Student: The target is UPF0147 protein DRN81_01640, from Thermoproteota: METEEKFKEELDRARQILIKIIRDTSVPRNIRRAATDALAALNEEKRTPGVRASTAISYLNEIINDINMPFSTRSQILMCIGVLEQVKD

The starting nanobody, numbered sequentially along its chain, is: QVQLVESGGGLVQPGGSLRLSCAASGRGSLSGTINWVRQPPGKGLEWVSGIFDYGNIPTYADSVEGRFTIIRDNDKKMVYLQMTSLKTEDTAVYYCAKGSYSRGGYSGDYEGQGTQVTVSS

Predicted complex (target, then binder):
Amino acid sequence: METEEKFKEELDRARQILIKIIRDTSVPRNIRRAATDALAALNEEKRTPGVRASTAISYLNEIINDINMPFSTRSQILMCIGVLEQVKD
Amino acid sequence: QVQLVESGGGLVQPGGSLRLSCAASGRGSLSGTINWVRQPPGKGLEWVSGIFDYGNIPTYADSVEGRFTIIRDNDKKMVYLQMTSLKTEDTAVYYCAKGSYSRGGYSGDYEGQGTQVTVSS
């Protein structure tokens, strides 16, 4: 039984949110970079899903209060964090 | 036995262009995140660019953004690094490798011989 399959739905949903942010050129570059860093953390094969999720959350928290963040992007990031908080191992 | 093989390097003048190629060899594969890293003469390894498997999302070091383009071509089973506006500081051995770049640095292993890029007048 693979640990990845246990949290596959949560990880895939978080990845989809992050990809939408990264591809949205109306989102400021520093925010898209933080989303990219979070996505990279979710895919670190040498770490457990819980460590990957907590690392991604920490990167998103660094920019959650950025004054240049679009309102809809903040909602997406908060949803992503909420999903990732369910990934505990 | 190496799993990813680099090619396409050479000698070029400043402002020139080169295209590097990364191909699977033996038991290697191009699945997952593929990165270009480089080692300038007498210096440590520097991450250059990466491309995620999902979404085909490219990433770049600040020093090369706008000048280099990483491309995954599934039909040809290749990953490329298209380099333009080359500078003497781009001189290095370039490797392709699996792994991740994060704020803690690049965390992958590379095994190939690399391909030499020399940018000189």
């Amino acid at each position: 039984m693979e640990t990845e399959e246990k949290f596959k739905e949560e990880l895939d949903r978080a990845r989809q949110i992050l990809i939408k942010i990264i591809r949205d050129t109306s989102v400021p570059r520093n925010i898209r970079r933080a989303a990219t860093d979070a996505l990279a953390a979710l895919n670190e094969e040498k770490r457990t899903p819980g460590v990957r999720a907590s690392t991604a959350i920490s990167y998103l928290n660094e920019i959650i209060n950025d004054i240049n963040m679009p309102f809809s992007t903040r909602s997406q990031i908060l949803m992503c964090i909420g999903v990732l908080e369910q990934v505990k191992d | 036995q190496v799993q990813l093989v680099e090619s396409g390097g050479g000698l070029v003048q400043p402002g020139g262009s080169l295209r590097l190629s990364c191909a699977a060899s033996g038991r290697g594969s191009l699945s997952g995140t593929i990165n270009w890293v480089r080692q300038p003469p007498g210096k440590g390894l520097e991450w250059v660019s990466g491309i995620f498997d999902y979404g085909n999302i490219p990433t770049y070091a600040d020093s090369v953004e706008g000048r280099f383009t990483i491309i995954r071509d599934n039909d040809k089973k290749m990953v490329y690094l298209q380099m333009t506006s080359l500078k003497t500081e781009d001189t290095a051995v370039y490797y392709c490798a699996k792994g991740s770049y994060s704020r803690g640095g690049y965390s992958g292993d590379y095994e190939g011989q690399g391909t030499q890029v020399t940018v000189s007048s």

Tutor: All structures and binding outcomes discussed here are computed rather than measured.

Student: What does Phe52→Tyr do in the binder?

Tutor: Phe52 rests against the target's Thr36, Leu39 and Ala40. The mutation is predicted to impair binding, so Phe stays. The variant has no reliable placement, perhaps because this largely nonpolar patch accommodates the added hydroxyl poorly.

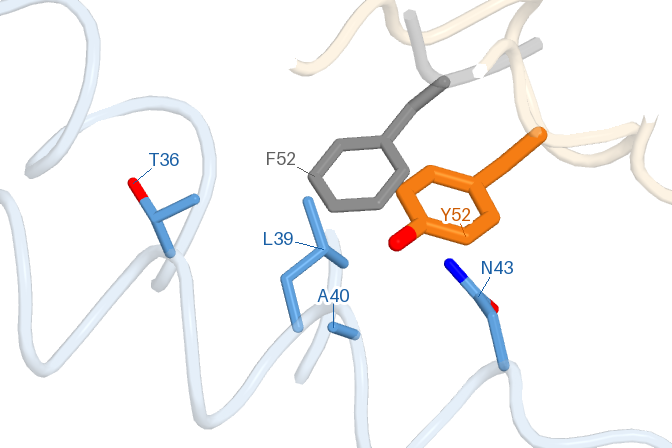
Phe52→Tyr, with the old side chain gray, the new one orange, and target Thr36, Leu39, Ala40 and Asn43 blue. Throughout, dashed lines are the polar contacts of just the one model drawn; the text goes by what most predictions agree on, which may be fewer bonds.

Student: And Ile57→Phe?

Tutor: Ile57 touches the target's Ile19, Ile22 and Arg23. This design is predicted to bind worse, and the starting sequence stands. How it would sit on the target is uncertain, so contacts cannot explain the loss.

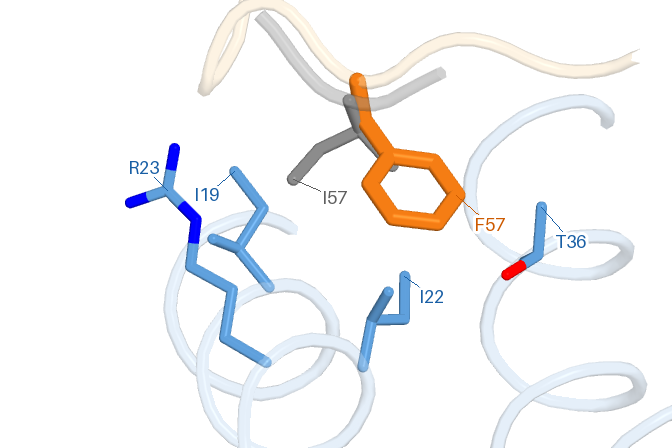
Ile57→Phe beside target Ile19, Ile22, Arg23 and Thr36.

Student: What about the binder's Thr59→Tyr?

Tutor: Thr59 only grazes the target's Thr36. Predicted binding is improved, making this the best design so far. The ring packs against Thr36, probably thanks to its longer reach. Elsewhere, binder Ser100 gains a hydrogen bond to the backbone of target Ala40, and binder Asp109 a salt bridge with target Lys46.

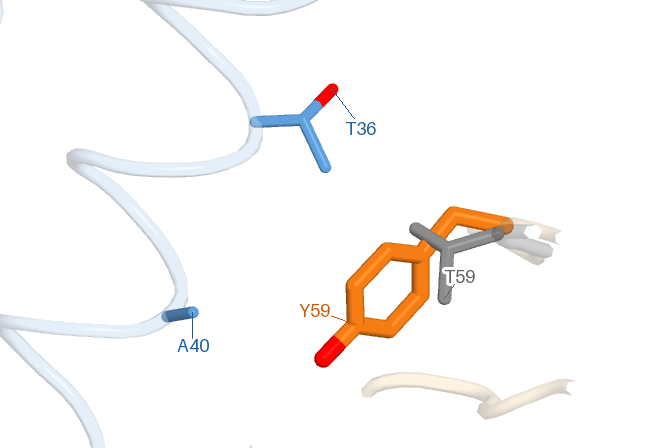
Thr59→Tyr with target Thr36 and Ala40.

Student: With Tyr59 in place, what does Ser102→Ile do?

Tutor: Ser102 makes only faint contact with the target's Asp37, Ala40 and its own Tyr59. The mutation brings a predicted gain and is carried forward. Isoleucine lies against all three, plus target Ala41 and Glu44. Covering the alanines and the ring with a nonpolar side chain apparently outweighs losing both newly gained polar contacts and a hydrogen bond from binder Ser107 to target Glu44.

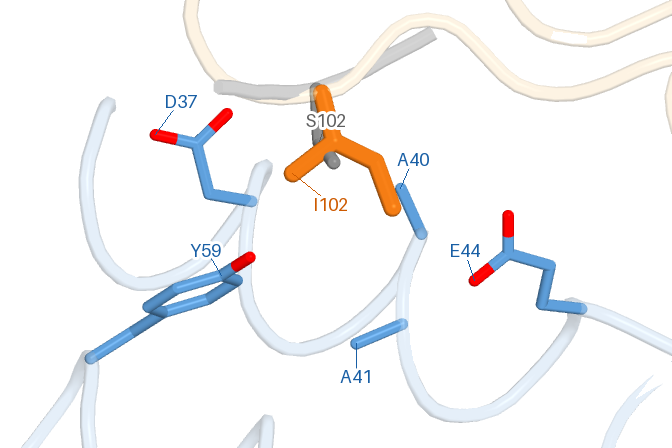
Ser102→Ile among target Asp37, Ala40, Ala41, Glu44 and Tyr59.

Student: How does Arg103→Pro fare?

Tutor: Arg103 forms salt bridges with the target's Asp37 and Glu62 and leans on its Asp37 and Tyr59. Predicted binding is greatly reduced, so Arg stays. No dependable pose emerges. Proline removes the positive charge and restricts the backbone, and either could matter.

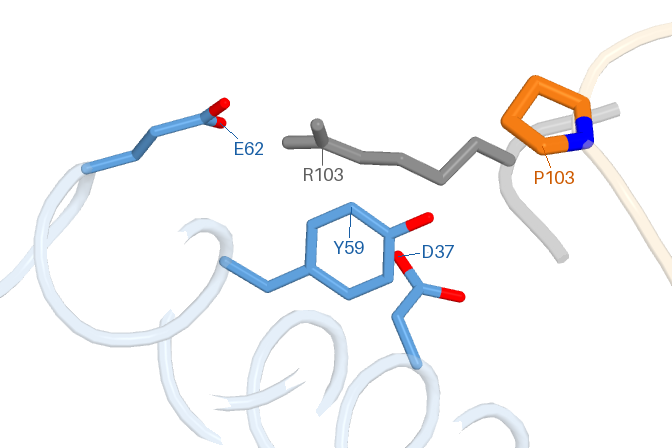
Arg103→Pro laid onto the earlier design's pose, with target Asp37, Tyr59 and Glu62.

Student: What happens with Ser100→Val?

Tutor: Ser100 now touches the target's Glu44. Valine is predicted to improve binding and joins the best design so far. It contacts target Asn43 as well as Glu44, suggesting that a compact, branched group fits at this helix end. Binder Ser107 regains its hydrogen bond to Glu44, while Arg103 loses its packing against target Asp37.

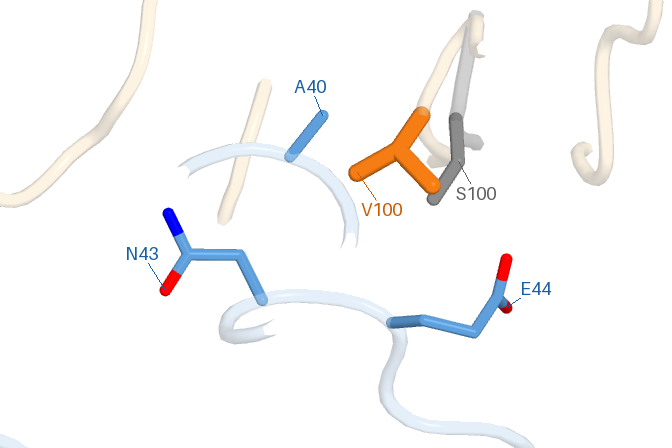
Ser100→Val near target Ala40, Asn43 and Glu44.

Student: And Ser107→Gly?

Tutor: Ser107 hydrogen-bonds to the target's Glu44 and, through its backbone, to Lys46. The predicted loss is large, and Ser is retained. Glycine holds no steady contact, so the serine probably anchors the binder to this target loop. Binder Tyr54 also lets go of target Gln16, and Ile102 of target Ala41.

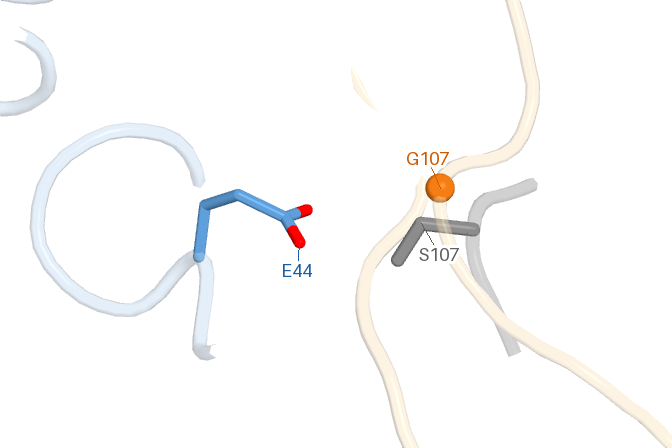
Ser107→Gly beside target Glu44.

Student: What does Val100→Lys do?

Tutor: Val100 sits against the target's Asn43 and Glu44. The design is predicted to bind far worse, so Val stays. It has no trustworthy pose. Lysine might seem a partner for Glu44, but its long chain may not fit here.

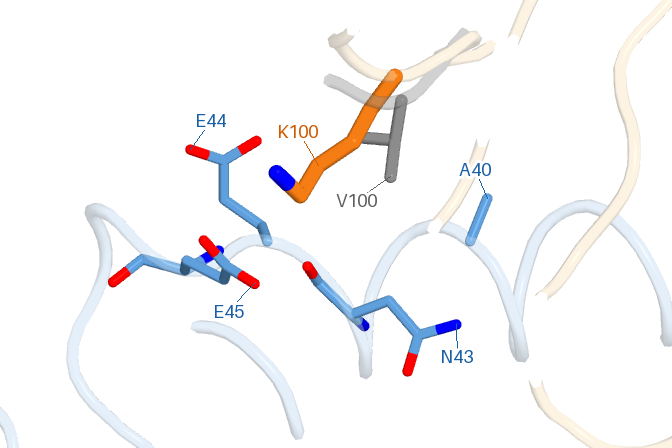
Val100→Lys with target Ala40, Asn43, Glu44 and Glu45.

Student: How about Arg103→Tyr?

Tutor: Arg103 pairs with the target's Asp37 and Glu62 and touches its Tyr59. The mutation is predicted to impair binding severely and is dropped. Tyrosine still meets target Tyr59, but both salt bridges vanish, which points to the charge as important. Binder Asp62 also loses its salt bridge with target Arg29.

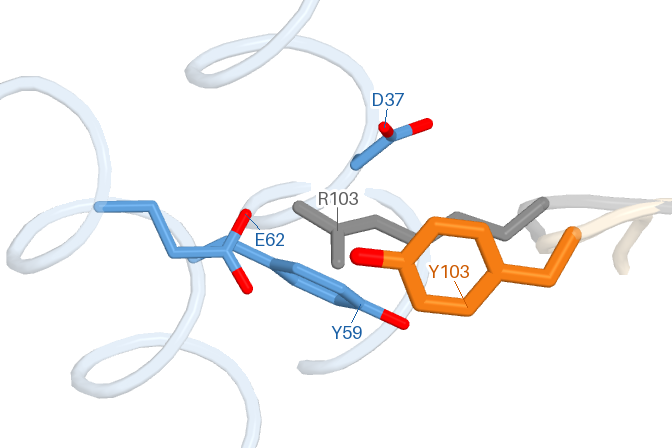
Arg103→Tyr with target Asp37, Tyr59 and Glu62.

Student: And Val100→Leu?

Tutor: Valine's partners are still the target's Asn43 and Glu44. Predicted binding is sharply reduced, leaving Val in place. Leucine touches the same pair, but binder Tyr54 loses its hydrogen bond and packing with target Gln16. The extra length may shift how the nanobody sits.

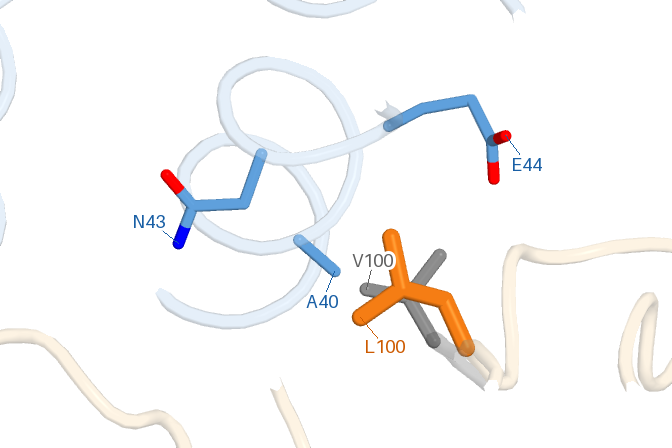
Val100→Leu near target Ala40, Asn43 and Glu44.

Student: What comes of Ile102→Val?

Tutor: In the best design so far, Ile102 covers the target's Ala40, Ala41 and Tyr59. There is a predicted loss, so Ile is kept. Valine retains only Ala40; being one carbon smaller, it seems unable to span the patch.

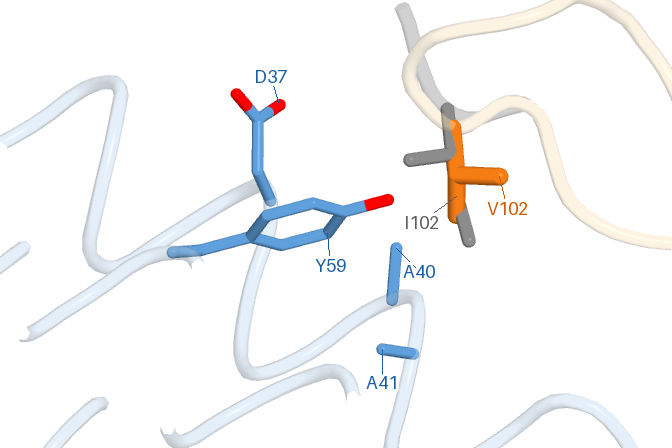
Ile102→Val among target Asp37, Ala40, Ala41 and Tyr59.

Student: What about the binder's Tyr59→His?

Tutor: That tyrosine lies against the target's Thr36. With histidine the design is predicted to bind much worse, and Tyr stays. Histidine touches Thr36 too, so the contacts leave this unexplained, though a smaller, more polar ring may cover it less well.

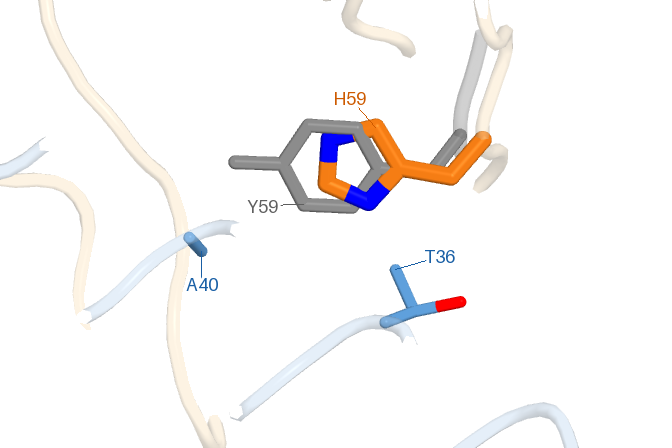
Tyr59→His with target Thr36 and Ala40.

Student: How does Val100→Tyr fare?

Tutor: Val100 contacts the target's Asn43 and Glu44. The mutation gives a large predicted loss and is set aside. Tyrosine keeps both contacts, reaches target Glu45 and hydrogen-bonds to the backbone of Asn43. However, binder Tyr54 parts from target Gln16, and Ile102 from target Ala41. Its bulk seems to add local contacts at the expense of the wider fit.

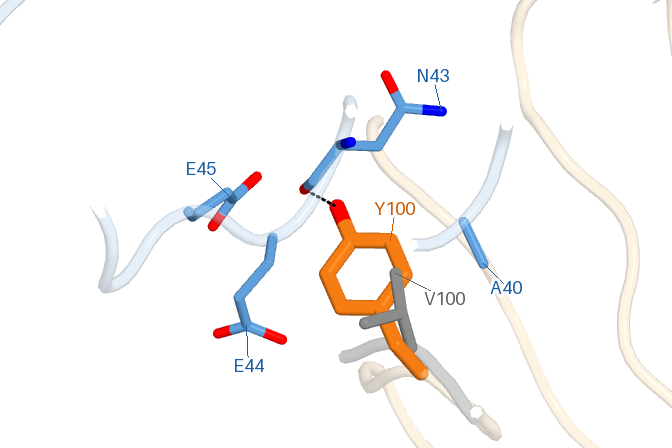
Val100→Tyr with target Ala40, Asn43, Glu44 and Glu45.

Student: What does Ile57→Phe do in the best design so far?

Tutor: Here Ile57 touches the target's Ile19 and Arg23. Predicted binding is greatly improved, and Phe is carried forward. The ring contacts both, plus target Ile22 and Leu39, plausibly filling a hydrophobic patch. Binder Arg103 regains packing on target Asp37. Binder Phe52 leaves target Thr36, and hydrogen bonds from binder Tyr54 and Gly55 to target Gln16 and Arg23 are lost.

The same mutation is a predicted loss in the starting design. Tyr59, Val100 and Ile102 may seat the binder differently, though their separate roles in this reversal are unknown.

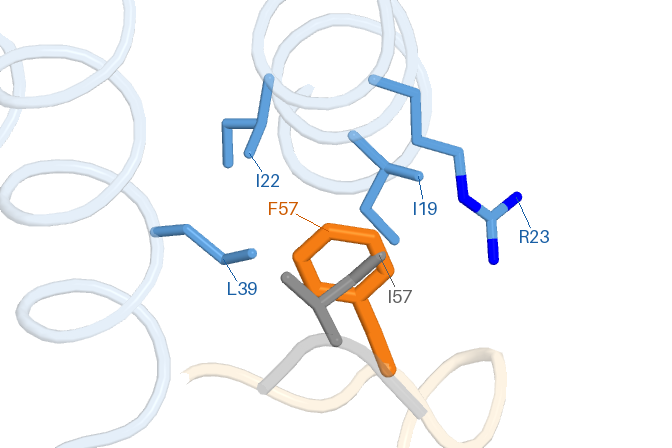
Ile57→Phe beside target Ile19, Ile22, Arg23 and Leu39.

Student: And Phe52→Asn?

Tutor: Phe52 now rests on the target's Leu39, Ala40 and Asn43. Asparagine is predicted to impair binding greatly, so Phe remains. The variant cannot be placed with confidence; a small polar group probably cannot replace the ring's nonpolar surface.

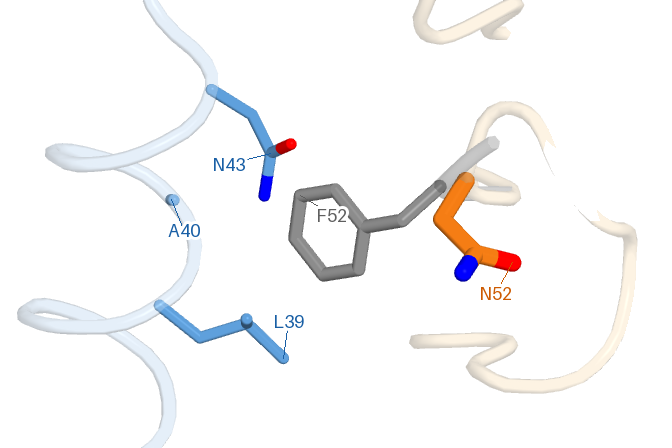
Phe52→Asn laid onto the earlier design's pose, with target Leu39, Ala40 and Asn43.

Student: What happens with Phe57→Val?

Tutor: Phe57 spans the target's Ile19, Ile22, Arg23 and Leu39. Predicted binding is essentially unchanged, and the best design so far keeps Phe. Valine touches only Ile19, but binder Gly55 recovers its backbone hydrogen bond to Arg23, and binder Glu65 gains a salt bridge with target Arg29. These may offset the lost packing.

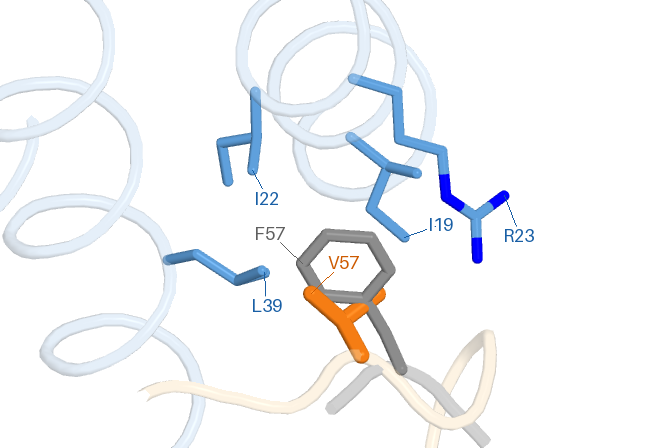
Phe57→Val beside target Ile19, Ile22, Arg23 and Leu39.

Student: And Phe57→Ser?

Tutor: The ring starts from those same four target contacts. This design is predicted to bind far worse and is not kept. Serine merely brushes target Ile19 and Arg23. The Gly55 hydrogen bond returns here too, suggesting that it cannot compensate without some nonpolar contact at position 57.

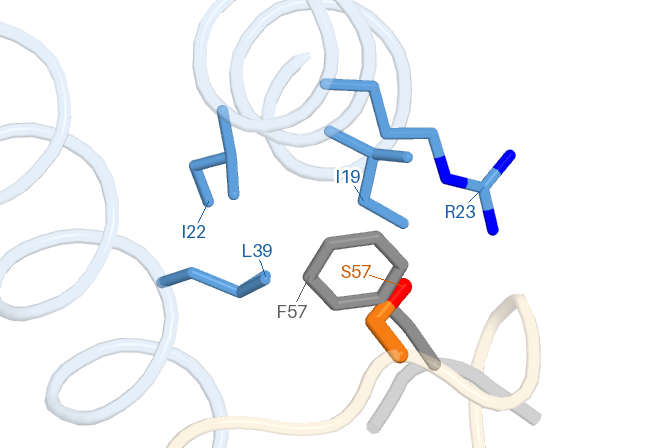
Phe57→Ser beside target Ile19, Ile22, Arg23 and Leu39.

Student: What does Val100→Leu do now that Phe57 is present?

Tutor: Val100 still meets the target's Asn43 and Glu44. The predicted loss is again large, so Val stays. This time the pose is unresolved, but the result fits the idea of limited room here.

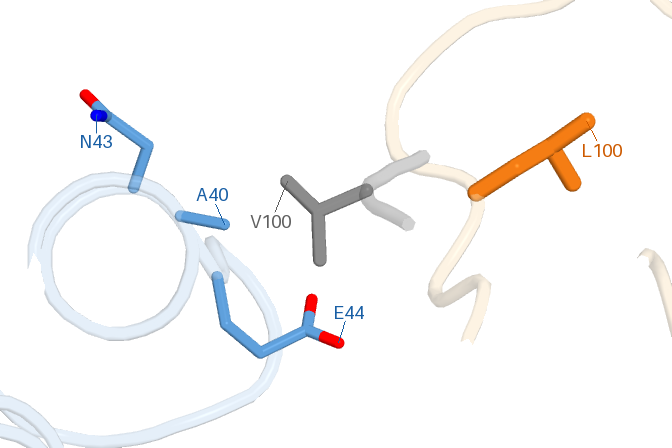
Val100→Leu laid onto the earlier design's pose, with target Ala40, Asn43 and Glu44.

Student: How about Arg103→Gly?

Tutor: Arg103 has salt bridges to the target's Asp37 and Glu62, packing against its Asp37 and Tyr59, and a backbone hydrogen bond to Asp37. Predicted binding is strongly reduced, and Arg is retained. Only the backbone bond survives, so the side chain likely supplies most of this position's value.

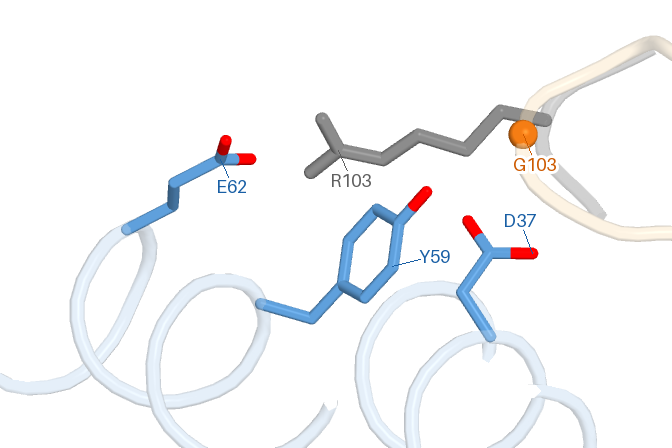
Arg103→Gly with target Asp37, Tyr59 and Glu62.

Student: Which design is best overall?

Tutor: The one carrying Ile57→Phe, Thr59→Tyr, Ser100→Val and Ser102→Ile. It is predicted to bind far better than the start, with a confidently modelled interface: QVQLVESGGGLVQPGGSLRLSCAASGRGSLSGTINWVRQPPGKGLEWVSGIFDYGNFPYYADSVEGRFTIIRDNDKKMVYLQMTSLKTEDTAVYYCAKGVYIRGGYSGDYEGQGTQVTVSS

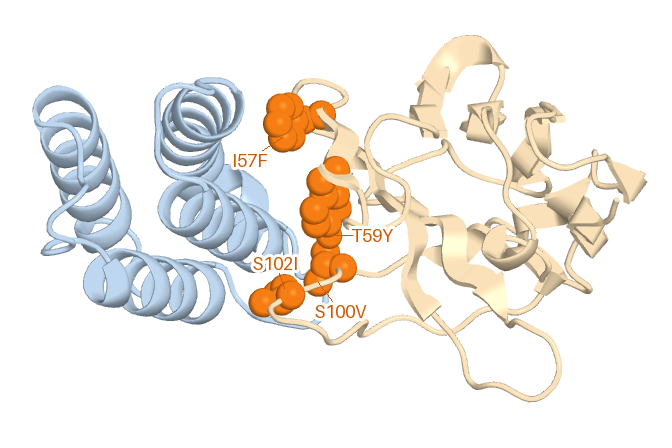
The final complex, with the target pale blue, the binder pale orange and side chains that differ from the start as orange spheres.

Student: So what does this target want from a binder?

Tutor: The predictions favor nonpolar cover for its helices: binder Phe52 on target Leu39, Ala40 and Asn43, binder Tyr59 on target Thr36, and binder Ile102 across target Asp37, Ala40, Ala41 and Tyr59. Binder position 57 needs a hydrophobic group near target Ile19, with Phe and Val about equal once the other mutations are present. Position 100 suits a compact valine against target Asn43 and Glu44.

Among polar contacts, they favor binder Arg103 pairing with target Asp37 and Glu62, and binder Ser107 bonding to target Glu44. In the final model, binder Asp62 also pairs with target Arg29 and Arg33, and binder Tyr54 lies along target Asp12, Arg15, Gln16 and Ile19, though no mutation tests either.

They disfavor Leu, Lys or Tyr at binder position 100, more polar replacements at 52 and 57, histidine at 59, a smaller residue at 102, and giving up Arg103 or Ser107. They also favor judging each mutation within the whole interface, since its effect can depend on the others present.